# A nanobody interface with ArpU

Target, the putative autolysin regulatory protein ArpU: MQLLREVDFKQTRCNARDVLKNFRRLERMAGRSLIDIKSPIITDMPKAPKHGNKAEDAIIQMMDIEAERDAILAALMALSLISRQILYYSFCVPDSFSNYRISREVGYSERSIQRMKSEALIEFAEAYKHGRIIAYK

Starting nanobody: EVQLVESGGGLVQPGGSLRLSCAASGRGFERYAMGWFRQAPGQEREFVALIRAFSGRTDYSDSAKGRFTISRDNAKNTVYLQMNSLKPEDTGVYFCAAQRLFEGRIQYWGQGTQVTVSS

The two are predicted to dock like this:
Amino acid sequence: MQLLREVDFKQTRCNARDVLKNFRRLERMAGRSLIDIKSPIITDMPKAPKHGNKAEDAIIQMMDIEAERDAILAALMALSLISRQILYYSFCVPDSFSNYRISREVGYSERSIQRMKSEALIEFAEAYKHGRIIAYK
Amino acid sequence: EVQLVESGGGLVQPGGSLRLSCAASGRGFERYAMGWFRQAPGQEREFVALIRAFSGRTDYSDSAKGRFTISRDNAKNTVYLQMNSLKPEDTGVYFCAAQRLFEGRIQYWGQGTQVTVSS
């Protein structure tokens, strides 16, 4: 007897990895765009750009980037601490940690880390944007 | 490794209300989708309500929609079913169920709590 619809776990984990791999790029853009945004947004925004919408377009793009970064963070924060740590070290730090390095950081064997990461990816997929990336059989 | 214990059942008149509780023991309650099923005498166990682990989204059977509300409190490891506007056909044993998203079936069941709706 099932409570939940049958999930395609392989495809769902693939989808979750794709989303998480974007986190570093989004964080770099938001951090570097924070410098650029400070320059053009409130105090340094061009008063009359030739094309009229260039500063507005940059603000809208930054809002989209920040929203996607925040959607990933919100999903990670919905997970247990250990699941969040494993995914964070695997995908979100600048030099993604190997399972060995993660095992040293959190105190579980590499085999446990691999199993826990596989499970955490599915949990992330449910938390992210209300389950939008879950693939069903 | 998870044990589920239901409470809050009883005898109630038609139109009345009951609130069922399901206390979970063991680790990782926050990782489980939680649900309620019921079984009337001579019938098969049927789905009533679901609340998901990480999204918090809920789903209800057609007979429960608008009358029942499932909720959860992860700090107390407890799931609730608020049942309003009760009808005699709601009579049965109500079971708490737990399933992780990456499992293909319900992993844990409670022992059940009796709900009887009659005058």
């Amino acid at each position: 007897m099932q409570l939940l619809r049958e999930v395609d776990f392989k495809q769902t984990r693939c989808n979750a990895r794709d989303v998480l791999k974007n986190f570093r790029r989004l964080e770099r853009m938001a951090g570097r765009s924070l410098i650029d945004i400070k320059s053009p947004i409130i105090t340094d925004m061009p008063k009359a750009p030739k094309h009229g919408n260039k500063a507005e377009d940059a603000i809208i793009q930054m809002m989209d980037i920040e929203a996607e970064r925040d959607a990933i963070l919100a999903a990670l924060m919905a997970l247990s601490l250990i699941s969040r740590q494993i995914l964070y070290y695997s995908f979100c730090v600048p030099d993604s940690f190997s399972n060995y390095r993660i095992s040293r950081e959190v105190g579980y064997s590499e085999r446990s880390i691999q199993r826990m990461k596989s499970e955490a990816l599915i949990e992330f997929a449910e938390a992210y944007k209300h389950g939008r990336i879950i693939a069903y059989k | 490794e998870v044990q589920l214990v239901e409470s809050g059942g009883g005898l109630v008149q038609p139109g009345g209300s009951l609130r069922l509780s399901c206390a979970a023991s063991g680790r990782g309650f926050e990782r489980y989708a939680m649900g309620w099923f019921r079984q009337a005498p001579g019938q098969e166990r049927e789905f009533v309500a679901l609340i998901r682990a990480f999204s918090g989204r809920t789903d209800y059977s057609d007979s429960a929609k608008g009358r029942f509300t499932i909720s959860r409190d992860n700090a107390k490891n407890t799931v609730y079913l608020q049942m309003n506007s009760l009808k005699p056909e709601d009579t049965g044993v109500y079971f708490c169920a737990a399933q992780r998203l990456f499992e293909g079936r319900i992993q844990y069941w409670g022992q059940g709590t009796q709900v009887t709706v009659s005058s």

The site on ArpU includes its N-terminal segment, with hydrophobic Met1, Leu3 and Leu4, and a helix carrying Ile122 among acidic Glu119, Glu123 and Glu126. Target residues Ala78 to Ser83 and the loop from His130 onward border this surface.

Nothing here has been assayed: all structures and effects on binding are computed predictions. Numbering is sequential along each chain and follows no antibody scheme. Each design makes substitutions in the working design, the best nanobody so far, whose binding loops are CDR1, CDR2 and CDR3.

## Around the target's N-terminal segment

The substitution p.Gly104Ala adds a methyl group to a CDR3 residue whose backbone hydrogen-bonds to target Gln2. Compared with the starting nanobody, it produces tighter predicted binding and is carried forward. Ala104 only grazes Gln2, but CDR2 gains contacts with target Glu126 and His130. Alanine may help by restricting the loop's flexibility, since the local contacts do not explain the gain.

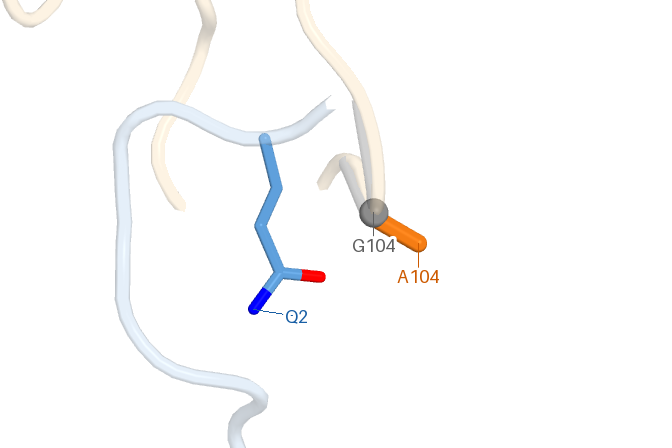
The p.Gly104Ala substitution beside target Gln2, with the old side chain in gray, the new one in orange and target residues in blue. Dashes in these pictures mark polar contacts in a single prediction; the description keeps to bonds found in a majority of the models.

In CDR1, p.Gly35Ala enlarges a glycine that lightly brushes target Leu3. The predicted effect is strongly unfavorable for binding, and Gly35 stays. The complex cannot be modelled reliably; possibly there is no room here even for a methyl group.

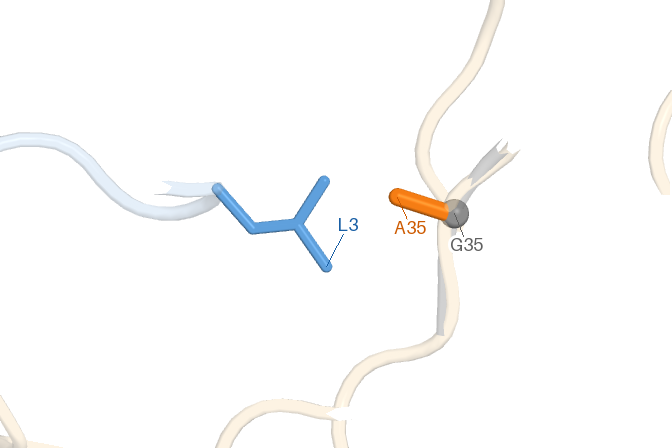
The p.Gly35Ala variant laid onto the earlier design's pose, with target Leu3.

The CDR2 substitution p.Leu50Met replaces a leucine resting against target Leu3 and Leu4. It is a large predicted loss for binding, so Leu50 remains. No dependable binding arrangement emerges. Branched leucine may fit the two target leucines better than the more flexible methionine does.

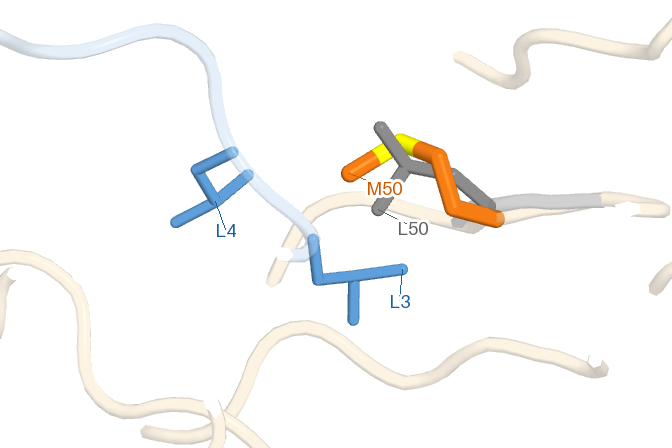
The p.Leu50Met variant laid onto the earlier design's pose, with target Leu3 and Leu4.

## Along the acidic helix

In CDR3, p.Arg100Asn removes the charge of an arginine that has only a glancing contact with target Leu4. Against the working design, it gives looser predicted binding and is dropped. Asn100 makes no lasting contact. Binder Arg52 gains a salt bridge to target Glu126, but binder Ser55 and Leu101 lose packing against target Glu126 and Leu4, respectively. A positive charge near the acidic helix may help even without a steady partner.

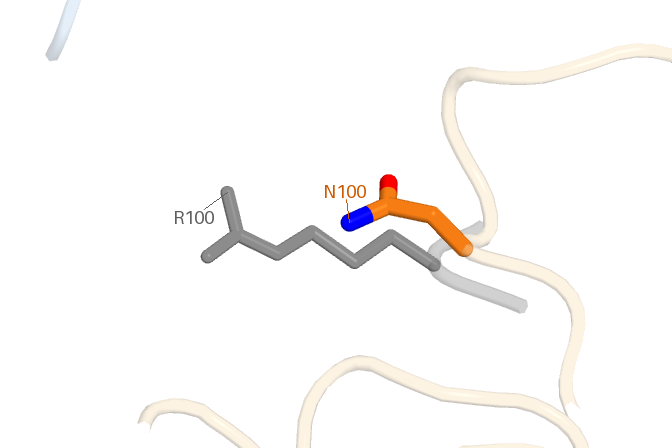
The p.Arg100Asn substitution, with no target residue near enough to draw.

The design p.Phe54Tyr adds a hydroxyl to a CDR2 ring lying against target Leu79, Glu123, Glu126 and Ala127. Its computed effect on binding is highly unfavorable, and Phe54 is retained. The variant has no trustworthy placement on the target. One possible cause is that the hydroxyl is crowded, or buried without a hydrogen-bond partner.

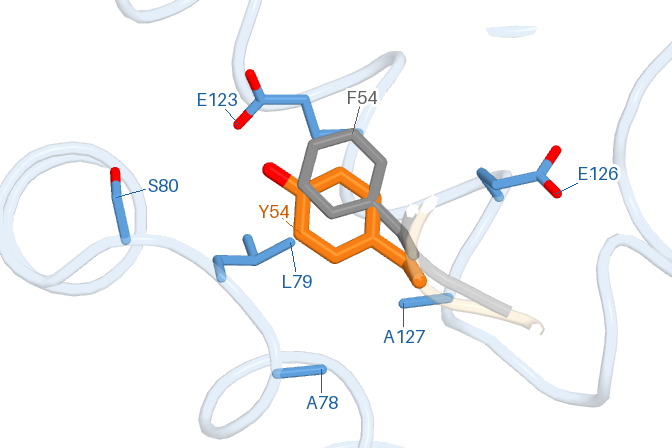
The p.Phe54Tyr substitution among target Ala78, Leu79, Ser80, Glu123, Glu126 and Ala127.

The design p.Ser55Phe + p.Gln99Leu changes two loops. In CDR2, Ser55 touches target Glu126 and His130; in CDR3, Gln99 lies against target Leu3 and Leu4 and hydrogen-bonds to their backbone. The pair is a large predicted loss for binding and is discarded. No reliable complex results. Both new side chains lack hydrogen-bonding groups, which may matter, but neither can be blamed individually.

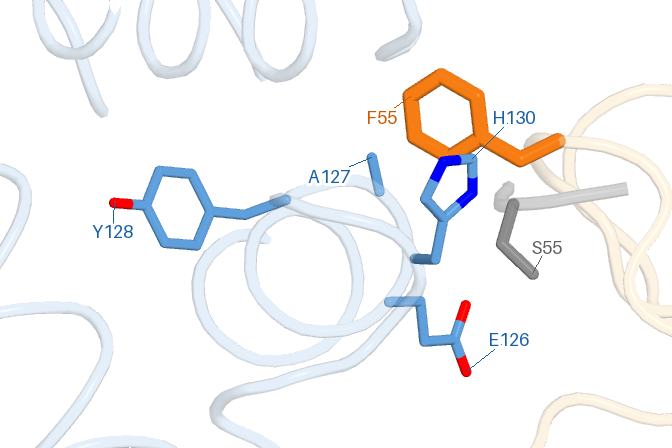
The p.Ser55Phe substitution beside target Glu126, Ala127, Tyr128 and His130.

In CDR3, p.Phe102Val shrinks a side chain that contacts target Glu119, Ile122 and Glu123. It produces tighter predicted binding than the working design and takes its place. Val102 still meets Glu119 and Ile122, while binder Arg100 gains salt bridges to target Glu119 and Glu123. Removing the ring plausibly gives that arginine better access to the acids.

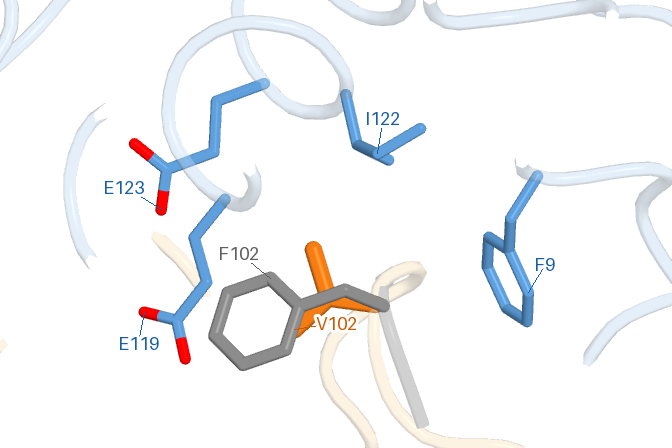
The p.Phe102Val substitution with target Phe9, Glu119, Ile122 and Glu123.

Next door, p.Glu103Asp shortens a CDR3 side chain with no persistent target contact. The predicted effect is about neutral for binding, and Glu103 stays. Aspartate also finds no partner, although binder Arg100 loses its bridge to target Glu123. Keeping the same charge away from the contact surface probably changes little.

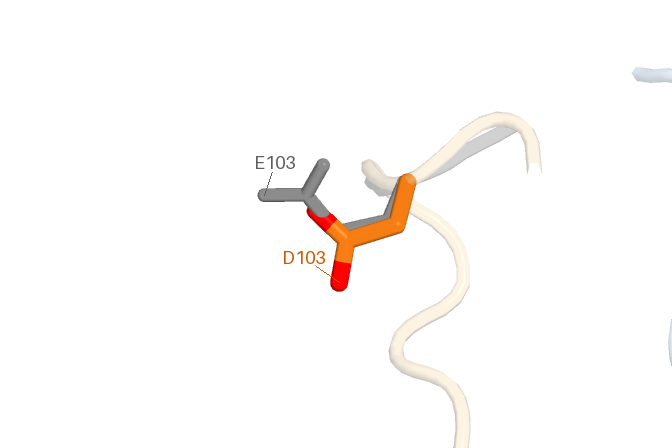
The p.Glu103Asp substitution, with no target residue near enough to draw.

## CDR1 and CDR2 across the site

The substitution p.Glu30Arg reverses the charge of a CDR1 residue that has no steady partner on the target. It is a predicted gain for binding and joins the working design. Arg30 hydrogen-bonds to the backbone of target Ala78. Binder Arg31 also gains a hydrogen bond to target Ser83, and the backbones of binder Ala53 and Phe54 bond to target Glu126. Arginine's reach and its better charge match with an acidic site may both contribute.

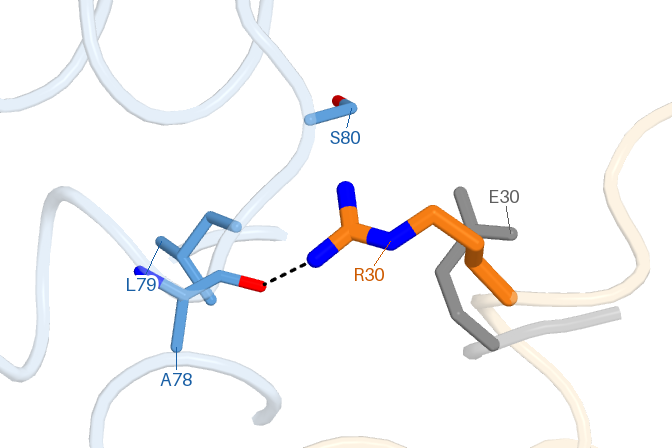
The p.Glu30Arg substitution beside target Ala78, Leu79 and Ser80.

Also in CDR1, p.Ala33Phe puts a ring where a methyl group meets target Leu4. Compared with the working design, it gives much looser predicted binding and is set aside. Phe33 reaches both Leu4 and Glu126 on the target, but binder Phe47 loses target Leu3, binder Leu50 loses target Leu4, and binder Ala53 loses its bond to Glu126. The ring seems to push neighboring residues away from their partners.

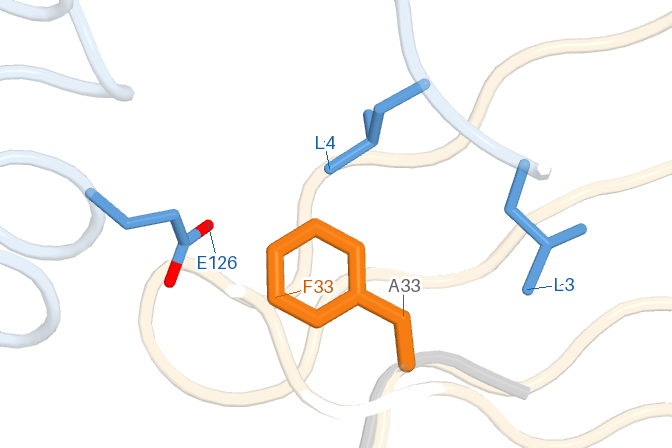
The p.Ala33Phe substitution with target Leu3, Leu4 and Glu126.

In CDR2, p.Phe54Leu replaces the ring that touches target Leu79, Glu123, Glu126 and Ala127. The modelled effect is unfavorable for binding, so Phe54 stays. Leucine keeps the helix contacts but misses Leu79, and binder Arg31 loses its bond to target Ser83. Leucine is probably too small to span this patch.

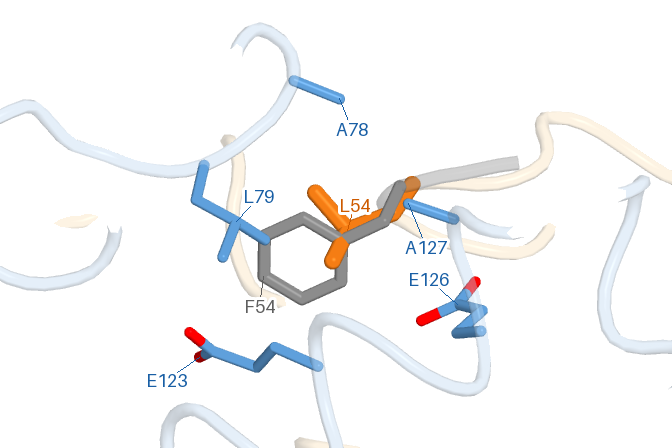
The p.Phe54Leu substitution among target Ala78, Leu79, Glu123, Glu126 and Ala127.

The design p.Phe54Ile offers those same target residues a side chain branched close to the backbone. It is a large predicted loss for binding and is not kept. Ile54 picks up target Ala78 but gives up Leu79 and Ala127, while binder Ala53, Ser55 and Arg100 lose contacts too. Together with tyrosine and leucine, this suggests a patch suited to a flat, wholly nonpolar ring.

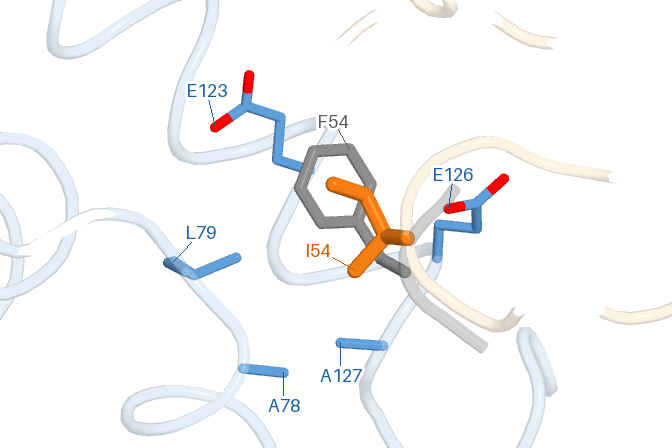
The p.Phe54Ile substitution among target Ala78, Leu79, Glu123, Glu126 and Ala127.

In CDR1, p.Arg31Lys exchanges an arginine that forms a salt bridge with target Glu123 and a hydrogen bond with target Ser83. It produces looser predicted binding than the working design, which keeps Arg31. Lysine preserves the bridge but not the Ser83 bond, and binder Ala53 loses its bond to target Glu126. Arginine's broad guanidinium group can engage several partners, which may matter beyond charge alone.

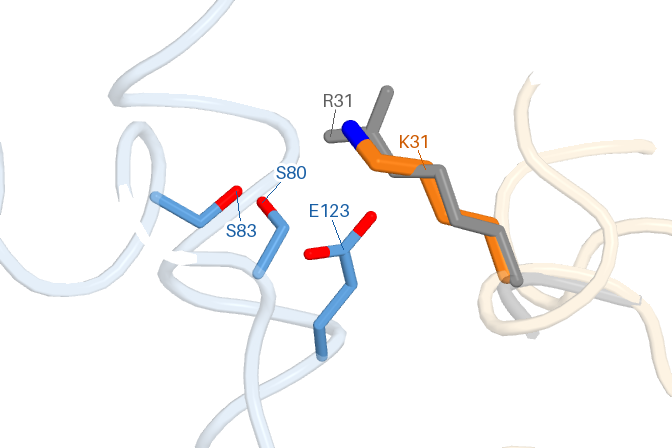
The p.Arg31Lys substitution with target Ser80, Ser83 and Glu123.

The CDR2 substitution p.Ser55Leu replaces a serine that touches target His130 and hydrogen-bonds to target Glu126 through both backbone and side chain. Its predicted effect is strongly unfavorable for binding, and it is dropped. Leu55 rests on target Ala127 and His130, but binder residues 53 to 55 all lose their hydrogen bonds to Glu126. A bulky nonpolar group apparently disturbs the loop's hold on this glutamate.

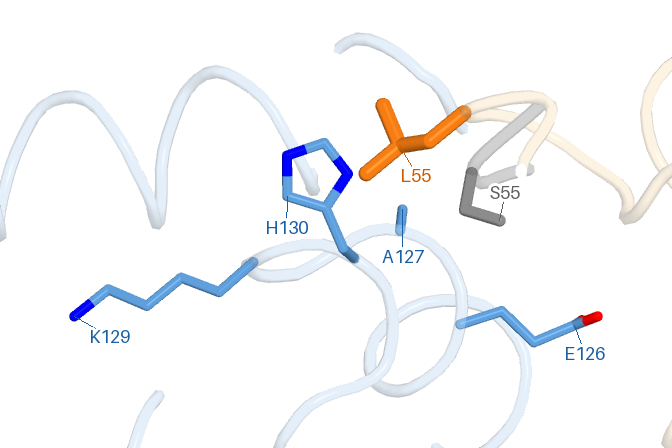
The p.Ser55Leu substitution beside target Glu126, Ala127, Lys129 and His130.

The design p.Ser55Asn places an amide at the same position, beside target Glu126 and His130. It is predicted to be roughly binding-neutral, so Ser55 remains. Asn55 hydrogen-bonds to the Glu126 backbone and still touches His130, although binder Ala53 and Phe54 lose their bonds to Glu126. Its polarity may let it compensate where leucine cannot.

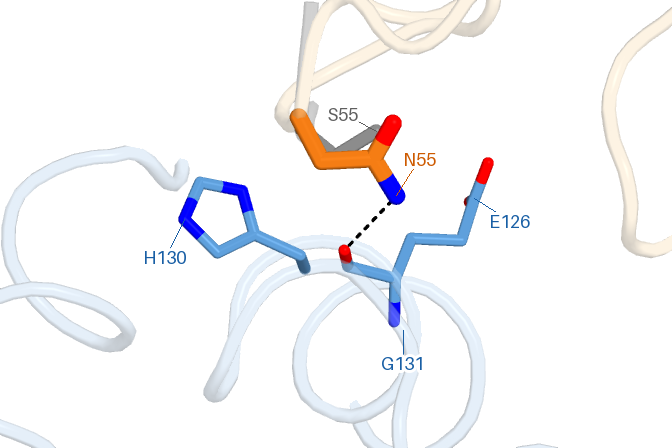
The p.Ser55Asn substitution beside target Glu126, His130 and Gly131.

## From the N-terminal segment to the helix

In CDR3, p.Ile106Ser changes a residue that lies along target Met1, Gln2 and Leu3 and shares a backbone hydrogen bond with Met1. It gives predicted binding about equivalent to that of the working design, which keeps Ile106. Ser106 holds no stable contact, but binder Gln99 and Gln107 gain hydrogen bonds to target Gln2 and Met1, respectively. These may offset the lost packing.

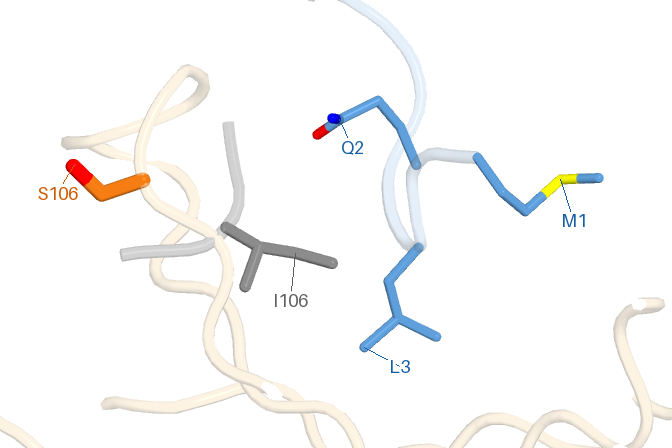
The p.Ile106Ser substitution with target Met1, Gln2 and Leu3.

The substitution p.Val102Ala trims the CDR3 side chain that meets target Glu119 and Ile122. The computed effect is unfavorable for binding, and Val102 stays. Alanine touches the same residues, while binder Arg31 trades target Ser83 for Glu119 and binder Arg100 loses its bridge to target Glu123. Valine probably fills the space better than alanine without the crowding of phenylalanine.

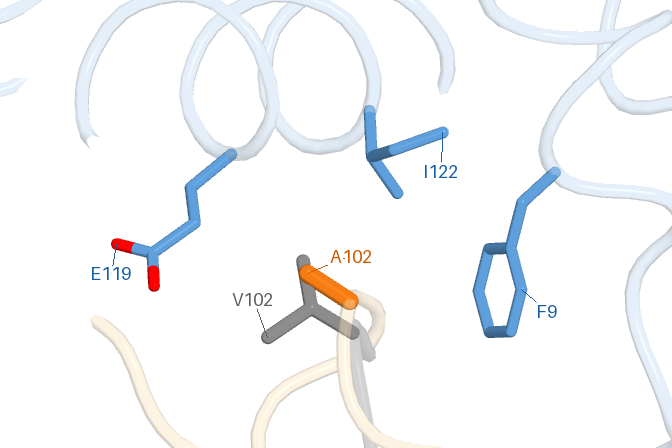
The p.Val102Ala substitution with target Phe9, Glu119 and Ile122.

The design p.Arg52Phe + p.Leu101Trp introduces two aromatic residues. In CDR2, Arg52 leans on target Glu126; in CDR3, Leu101 contacts target Leu4, Val7, Ile122 and Glu126. The pair is a predicted gain for binding and is carried forward. Phe52 touches Leu4 as well as Glu126. Trp101 keeps leucine's partners, extends to target Ile134 and Tyr136, and hydrogen-bonds to Glu126. Broader hydrophobic coverage likely outweighs the polar contacts lost elsewhere, though neither substitution is tested alone.

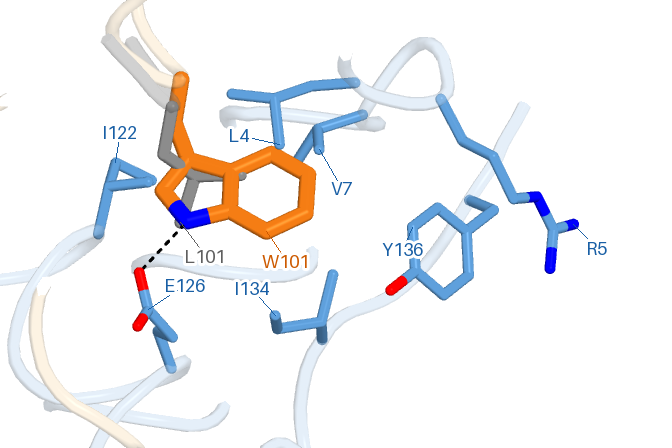
The p.Leu101Trp substitution among target Leu4, Arg5, Val7, Ile122, Glu126, Ile134 and Tyr136.

## The whole interface

The best design overall carries p.Glu30Arg + p.Arg52Phe + p.Leu101Trp + p.Phe102Val + p.Gly104Ala. Its interface is modelled with confidence, and its predicted binding is far better than that of the starting nanobody.

Final sequence: EVQLVESGGGLVQPGGSLRLSCAASGRGFRRYAMGWFRQAPGQEREFVALIFAFSGRTDYSDSAKGRFTISRDNAKNTVYLQMNSLKPEDTGVYFCAAQRWVEARIQYWGQGTQVTVSS

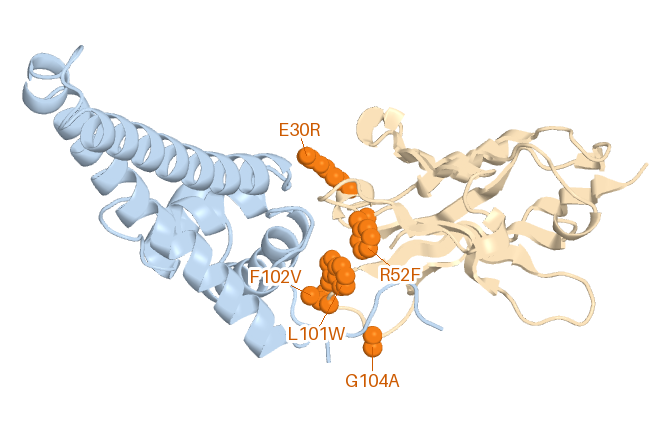
The final complex, with the target in pale blue, the binder in pale orange and side chains that differ from the start as orange spheres.

The predictions favor a binder that brings positive charge toward the acidic helix, with arginines at binder positions 30, 31 and 100. Close packing on that helix calls for phenylalanine at binder position 54 and a medium-sized valine at 102, while Phe52 and Trp101 are favored as a pair that links the helix to target Leu4. Binder position 55 suits a small polar residue, serine or asparagine, that can hydrogen-bond to target Glu126.

Against the target's N-terminal segment, the predictions favor binder Leu50 and small residues at Ala33, Gly35 and Ala104, while position 106 tolerates serine. Binder Gln99 holds the target backbone there, although its separate contribution is untested. The binder changes to avoid are added bulk at 33 or 35, methionine at 50, a large nonpolar group at 55, and a hydroxyl-bearing or aliphatic replacement for Phe54.